Designing a nanobody against an OriC-binding nucleoid-associated protein

Our target is the OriC-binding nucleoid-associated protein from Erwiniaceae: MTVHDYLLKFRKVSSLDSLERLFDHLNYSLTDEQDIINMYRAADHRRAELVSGGRLFDLGQVPKSVWHYVV

Our starting nanobody, numbered sequentially along the chain, is: DVQLVESGGGLVNPGGSLRLSCAASGRLSGANTLGWFRQAPGKEREFVVAISWFGGTYDAVSLEGRFTISRDNAKNTVYLQINSLRPEDTAVYYCASKAPGRVPDGSIESLYKYWGQGTLVTVSS

Every structure and binding outcome here is a computed prediction, and nothing has been measured.

The first trial puts arginine in place of Gly101, in the binder's CDR3, and affinity for the target will probably increase. The starting design has no reliably predicted placement. Arg101, though, lies against the target's helical Glu20, Phe23 and Asp24 and forms a salt bridge with Asp24. A long, positive side chain plausibly anchors the loop on this acidic patch. This becomes the parent sequence, the best so far, which we edit and compare against.

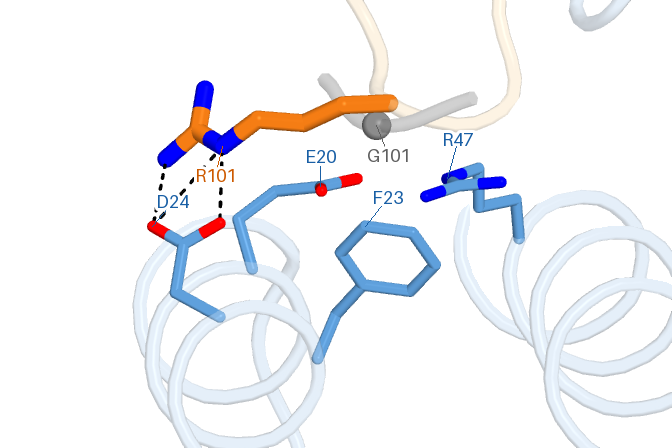
Arginine in place of Gly101 beside the target's Glu20, Phe23, Asp24 and Arg47, with old side chains in gray, new ones in orange and target residues in blue. Throughout, dashed lines are the polar contacts of just the one model drawn; the description keeps to bonds found in a majority of the models.

Bearing tyrosine in place of Phe54 in CDR2, plus tyrosine in place of Arg102 and arginine in place of Leu111 in CDR3, the binder is predicted to bind more strongly. Tyr54 keeps the ring's contacts with the target's Gly60, Val62 and Trp67, adding a hydrogen bond to Trp67. Tyr102 rests on the target's Arg47, which the like-charged arginine only grazed. Arg111 hydrogen-bonds to the backbone of the target's Val71, where leucine made little contact. We can't divide the credit, and all three edits go forward.

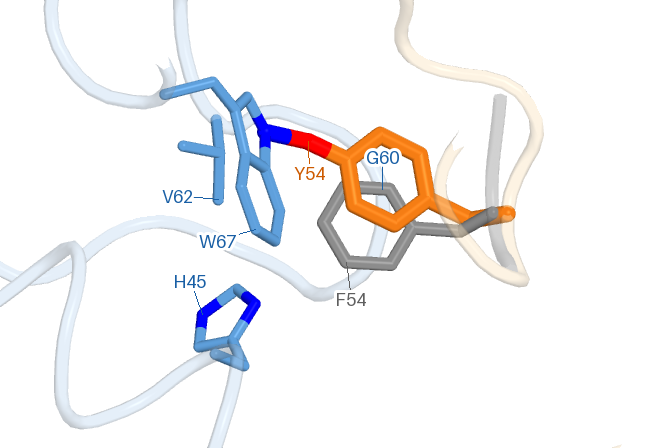
Tyrosine in place of Phe54, with the target's His45, Gly60, Val62 and Trp67.

With glutamate in place of Lys98 in CDR3, predicted affinity is severely compromised. The lysine forms a salt bridge with the target's Asp44, hydrogen-bonds to the backbone of Val70 and touches Val71. With glutamate, the binder has no dependable placement, presumably because one negative charge now faces another. We keep the lysine.

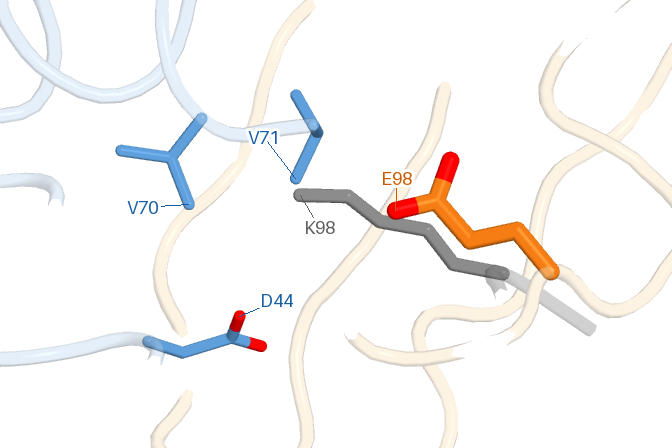
Glutamate in place of Lys98, with the target's Asp44, Val70 and Val71.

Now take tyrosine in place of Leu28 in CDR1, together with leucine in place of Arg111. The thing to know about this pair is that it greatly weakens the modelled interaction. In the parent sequence, Leu28 nestles against the target's Glu33, Ile36, Ile37 and Tyr40, and Arg111 has its backbone hydrogen bond. The variant finds no convincing position. The ring may be too bulky, or the lost bond may matter; this trial can't separate them.

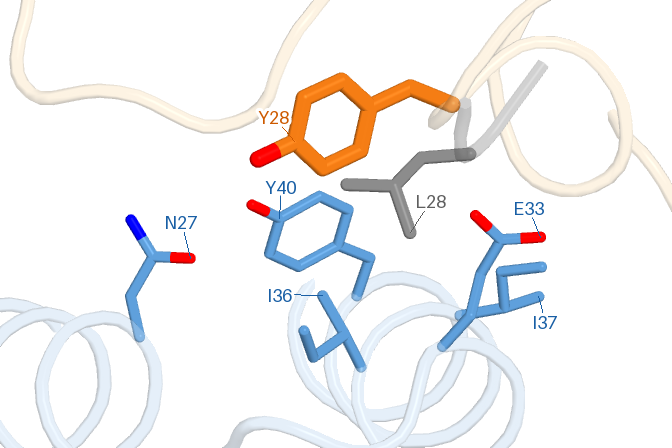
Tyrosine in place of Leu28, laid onto the earlier design's pose, with the target's Glu33, Ile36, Ile37 and Tyr40.

Phenylalanine in place of Tyr102 yields a binder predicted to be about equivalent to the parent sequence. The ring still lies on the target's Arg47 and also reaches Val70. The hydroxyl seems dispensable, but with nothing gained, tyrosine stays.

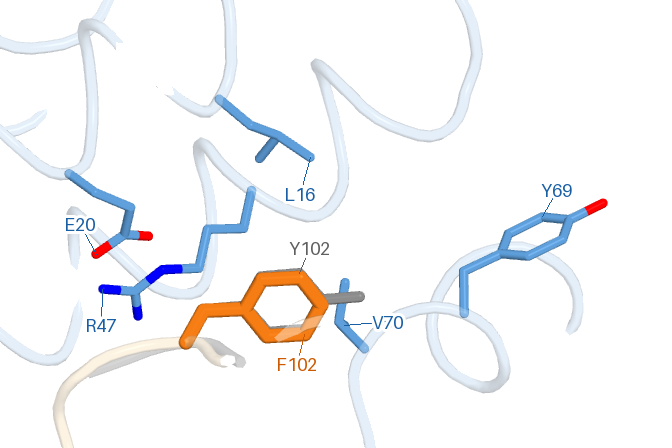
Phenylalanine in place of Tyr102, with the target's Leu16, Glu20, Arg47, Tyr69 and Val70.

With aspartate in place of Asn32 and tyrosine in place of Thr33, both in CDR1, affinity will probably decrease. Position 32 skims the target's Tyr40 either way. Tyr33 reaches the target's Asp44, Trp67 and Val71, where threonine just brushed Asp44. But the binder's Ser52, Trp53 and Tyr58 lose their contacts with the target's Trp67, Leu59 and His68, respectively, with Tyr58 meeting Trp67 instead. The new ring may be crowding CDR2, though the aspartate could also contribute.

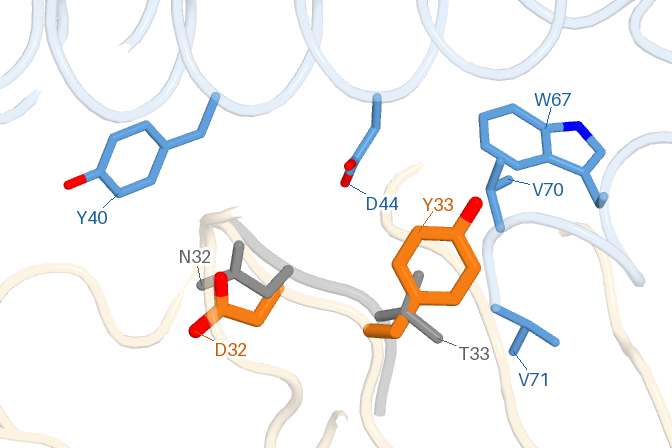
Aspartate in place of Asn32 and tyrosine in place of Thr33, with the target's Tyr40, Asp44, Trp67, Val70 and Val71.

Bearing arginine in place of Tyr58 in CDR2, the binder is expected to bind less strongly. Both side chains lie against the target's His68 and Val71, and arginine even adds hydrogen bonds to their backbones. So the contacts don't explain the loss; perhaps a rigid ring suits this surface better than a flexible, charged chain.

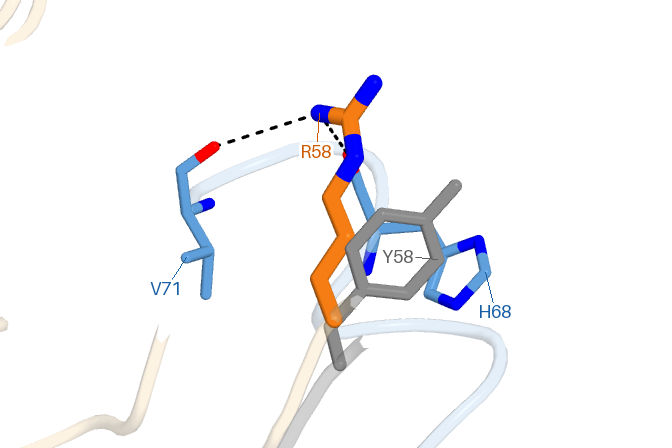
Arginine in place of Tyr58, with the target's His68 and Val71.

For methionine in place of Pro100 in CDR3, predicted affinity is compromised. Methionine preserves the contact with the target's Tyr40 and the backbone hydrogen bond to Arg47, but next door the binder's Arg101 loses touch with the target's Glu20. Proline's stiffness may help aim that arginine, and we retain it.

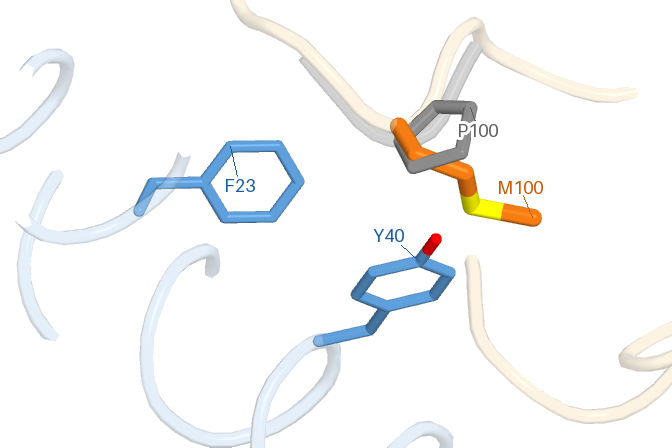
Methionine in place of Pro100, with the target's Phe23 and Tyr40.

Next come glycine in place of Asn32 in CDR1 and phenylalanine in place of Ser52 in CDR2, which together strengthen the modelled interaction. Glycine gives up a faint contact with the target's Tyr40. Serine touched the target's Trp67, whereas Phe52 spans Trp67 and Val71, a hydrophobic surface that should suit a ring. The binder's framework Phe47 also reaches Val71, and its Arg111 gains a hydrogen bond to the target's Tyr69 backbone. Neither edit is tested alone, and both enter the parent sequence.

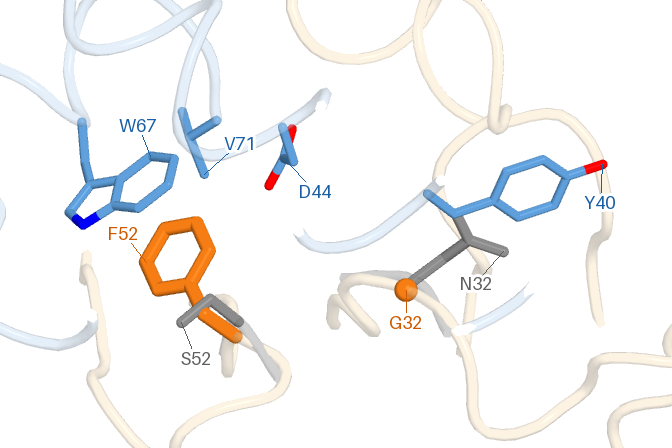
Glycine in place of Asn32 and phenylalanine in place of Ser52, with the target's Tyr40, Asp44, Trp67 and Val71.

Isoleucine in place of Arg27 in CDR1 yields much the same predicted binding. Arginine brushes the target's Glu33 and Ile36, while isoleucine settles against Glu33. Meanwhile the binder's Leu28 loses the target's Glu33 and Ile37, and Arg111 loses its bond to the target's Tyr69. Gain and losses may cancel, and arginine stays.

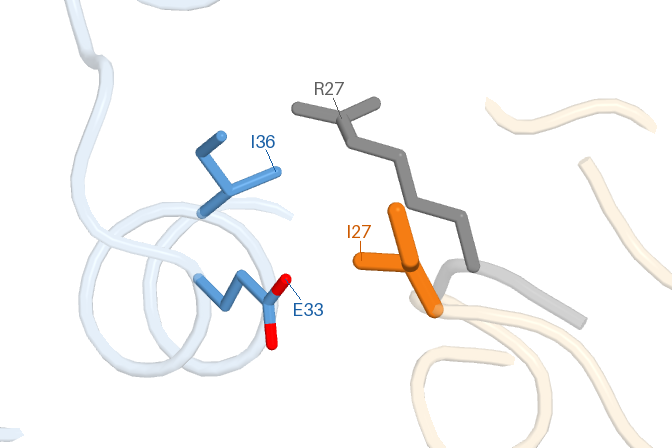
Isoleucine in place of Arg27, with the target's Glu33 and Ile36.

With isoleucine in place of Leu28, affinity will probably fall. Leucine's contacts with the target's Glu33, Ile36, Ile37 and Tyr40 disappear, as does the bond from the binder's Arg111 to the target's Tyr69. These side chains are isomers, so shape is the likely issue: isoleucine branches right beside the backbone.

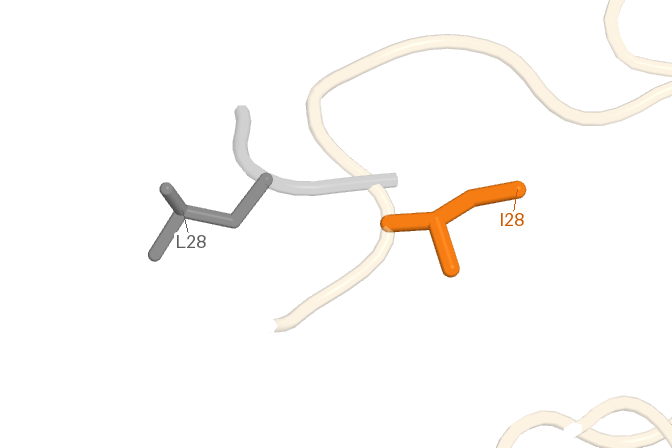
Isoleucine in place of Leu28, with the old binder laid onto the new pose and no target residue near enough to draw.

Bearing serine in place of Arg101, arginine in place of Tyr102 and valine in place of Ile108, all in CDR3, the binder is predicted to bind far less strongly. Ser101 gives up the acidic patch and only skims the target's Arg47. Arg102 leaves Arg47 to touch the target's Glu20 and form a salt bridge with Asp17, and the binder's Pro100 loses its backbone bond to Arg47. Val108 still meets the target's Val71. Losing Arg101 is a natural suspect, given the first trial, but it isn't isolated here.

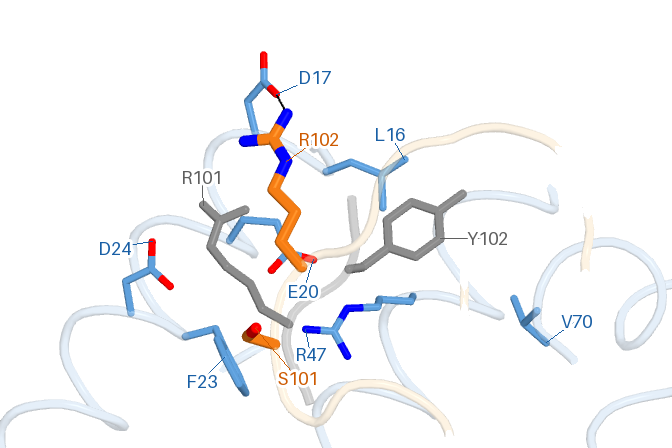
Serine in place of Arg101 and arginine in place of Tyr102, with the target's Asp17, Glu20, Phe23, Asp24 and Arg47.

For isoleucine in place of Leu28, proline in place of Thr57 in CDR2 and lysine in place of Arg111, predicted affinity is badly compromised. The binder shifts on the target, and Ile28 again makes no lasting contact. Pro57 meets the target's Gly60, where threonine grazed Lys64. Lys111 bonds to the target's Tyr69 backbone but no longer to Val71. Despite new contacts elsewhere, the binder's Gly30 and Ala31 lose their hold on the target's Ile37, Tyr40 and Arg41. The drop exceeds that for Ile28 alone, so the other edits probably add to it.

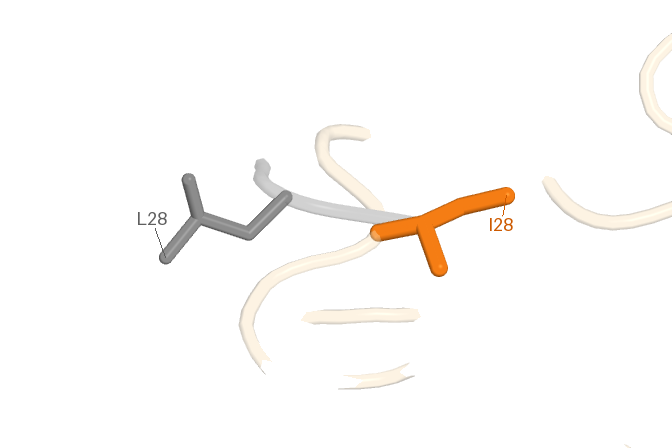
Isoleucine in place of Leu28, with the old binder overlaid on the new pose and no target residue within drawing range.

The thing to know about glutamine in place of Leu28 is that it leaves the modelled interaction essentially alone. Glutamine keeps leucine's contacts with the target's Ile36, Ile37 and Tyr40, and makes a backbone hydrogen bond with Glu33. Like leucine, it is unbranched beside the backbone, which suggests that shape matters more here than hydrophobicity. Leucine stays.

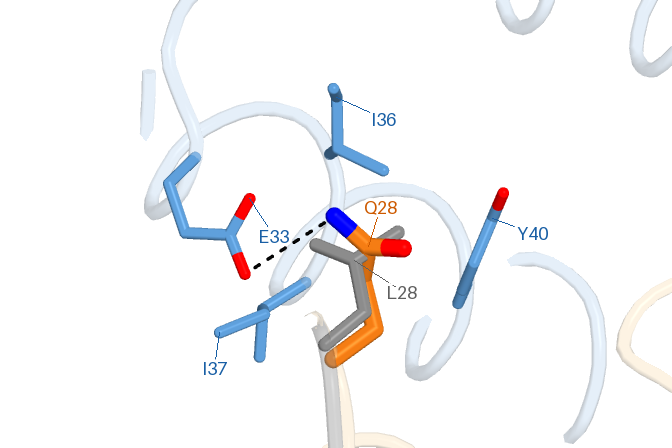
Glutamine in place of Leu28, with the target's Glu33, Ile36, Ile37 and Tyr40.

Asparagine in place of Thr57 yields a much looser binder in the prediction. Threonine only grazes the target's Lys64, and asparagine has no consistent partner. Yet the whole binder shifts: its Arg101 gains a salt bridge with the target's Asp17, while its Leu28 leaves the target's Glu33, Ile36 and Ile37. That faint Lys64 contact hardly explains this; threonine may instead support the shape of CDR2.

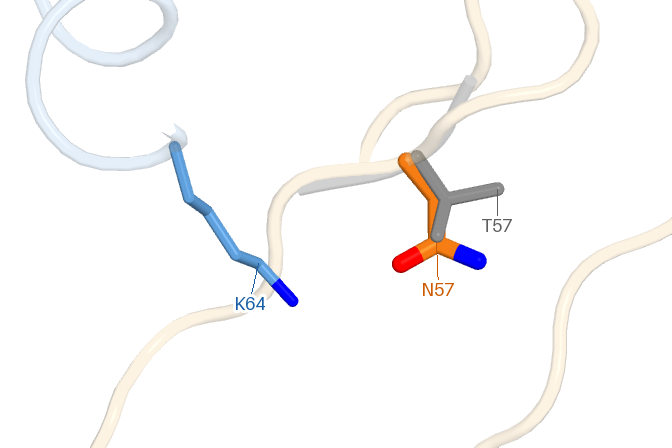
Asparagine in place of Thr57, with the old binder laid onto the new pose, beside the target's Lys64.

With asparagine in place of Gly30 in CDR1, affinity will probably increase. Both residues hydrogen-bond through their backbone to the target's Arg41. The new contact is far away, between the backbone of the binder's Tyr102 and the target's Glu20. Asparagine might steady CDR1, but the local contacts don't show why it helps. Asn30 joins the parent sequence.

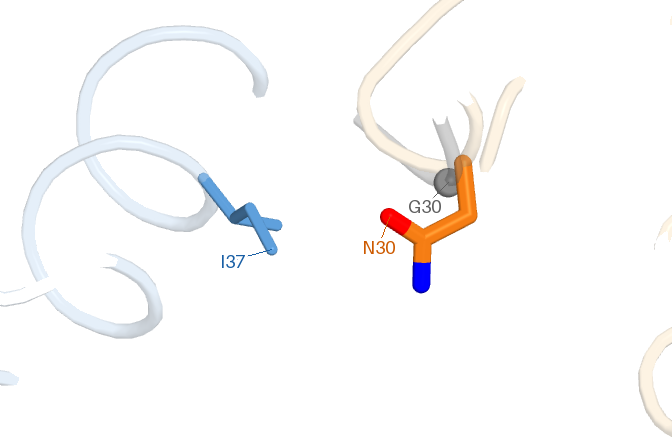
Asparagine in place of Gly30, with the target's Ile37.

Bearing valine in place of Tyr54 and tryptophan in place of Asp59 in CDR2, plus phenylalanine in place of Tyr112 in CDR3, the binder is expected to bind far less strongly. Val54 touches the target's Arg41 and Trp67, but loses Gly60 and the hydrogen bond to Trp67. Trp59 gives up a salt bridge with the target's Lys64, and Phe112 loses the target's Val71. Other contacts rearrange too. Each edit removes something, so we can't single one out.

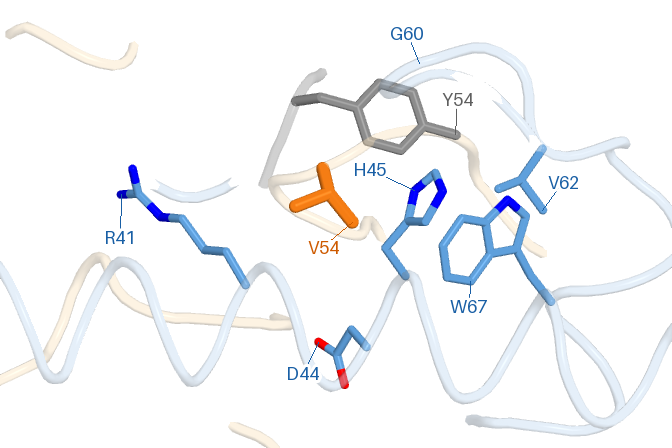
Valine in place of Tyr54, with the target's Arg41, Asp44, His45, Gly60, Val62 and Trp67.

For isoleucine in place of Val103 in CDR3, predicted affinity is about unaltered. Neither side chain engages the target persistently, which probably explains the tolerance. The neighbouring Tyr102 trades its backbone bond to the target's Glu20 for simple contact. We keep valine.

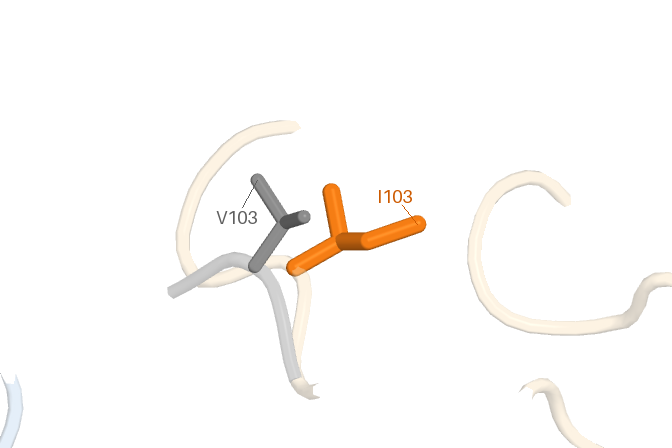
Isoleucine in place of Val103, with no target residue close enough to draw.

What about alanine in place of Thr33? It weakens the modelled interaction. Both residues just brush the target's Asp44, but the binder's Ala31 and Tyr54 lose their hydrogen bonds to the target's Arg41 and Trp67, respectively. The binder's Lys98 also ends up near the target's like-charged Arg47. Since the variant with tyrosine here also fell back, threonine may be the size that best supports the surrounding loops.

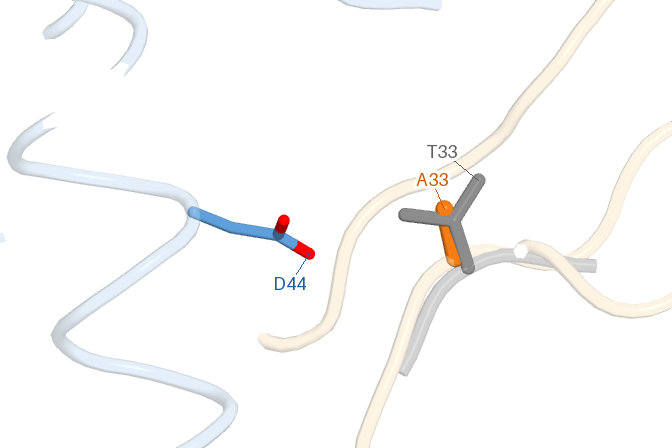
Alanine in place of Thr33, with the target's Asp44.

The best design overall, then, carries Asn30, Gly32, Phe52, Tyr54, Arg101, Tyr102 and Arg111. Its predicted binding is far better than the start's, although the modelled interface is only moderately certain.

Here is its sequence: DVQLVESGGGLVNPGGSLRLSCAASGRLSNAGTLGWFRQAPGKEREFVVAIFWYGGTYDAVSLEGRFTISRDNAKNTVYLQINSLRPEDTAVYYCASKAPRYVPDGSIESRYKYWGQGTLVTVSS

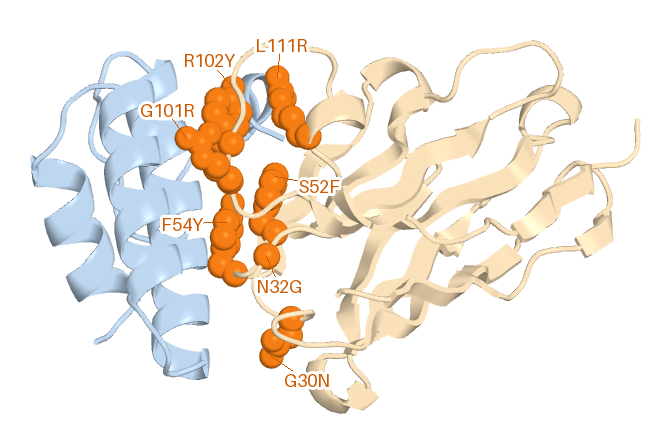
The whole final complex, with the target in pale blue, the binder in pale orange and side chains that differ from the start as orange spheres.

So what does this target want? The predictions favor positive side chains facing its acidic helical residues: the binder's Arg101 at the target's Asp24, and Lys98 at Asp44. Beside them, they favor proline at binder position 100 and an aromatic ring at 102, against the target's Arg47.

Around the target's Trp67, His68 and Val71, they favor the binder's aromatic Phe52, Tyr54 and Tyr58. The binder's Arg111 bonds to the target's backbone there, and its Asp59 pairs with the target's Lys64, although of these five only Tyr58 is tested alone. Against the target's Ile36, Ile37 and Tyr40, binder position 28 accepts leucine or glutamine, and nearby, asparagine is preferred to glycine at 30.

The predictions argue against glutamate at binder position 98, isoleucine at 28 and arginine at 58. They also favor leaving the binder's Thr33 and Thr57 alone: these residues hardly reach the target, yet every variant that changes either is predicted to bind less well.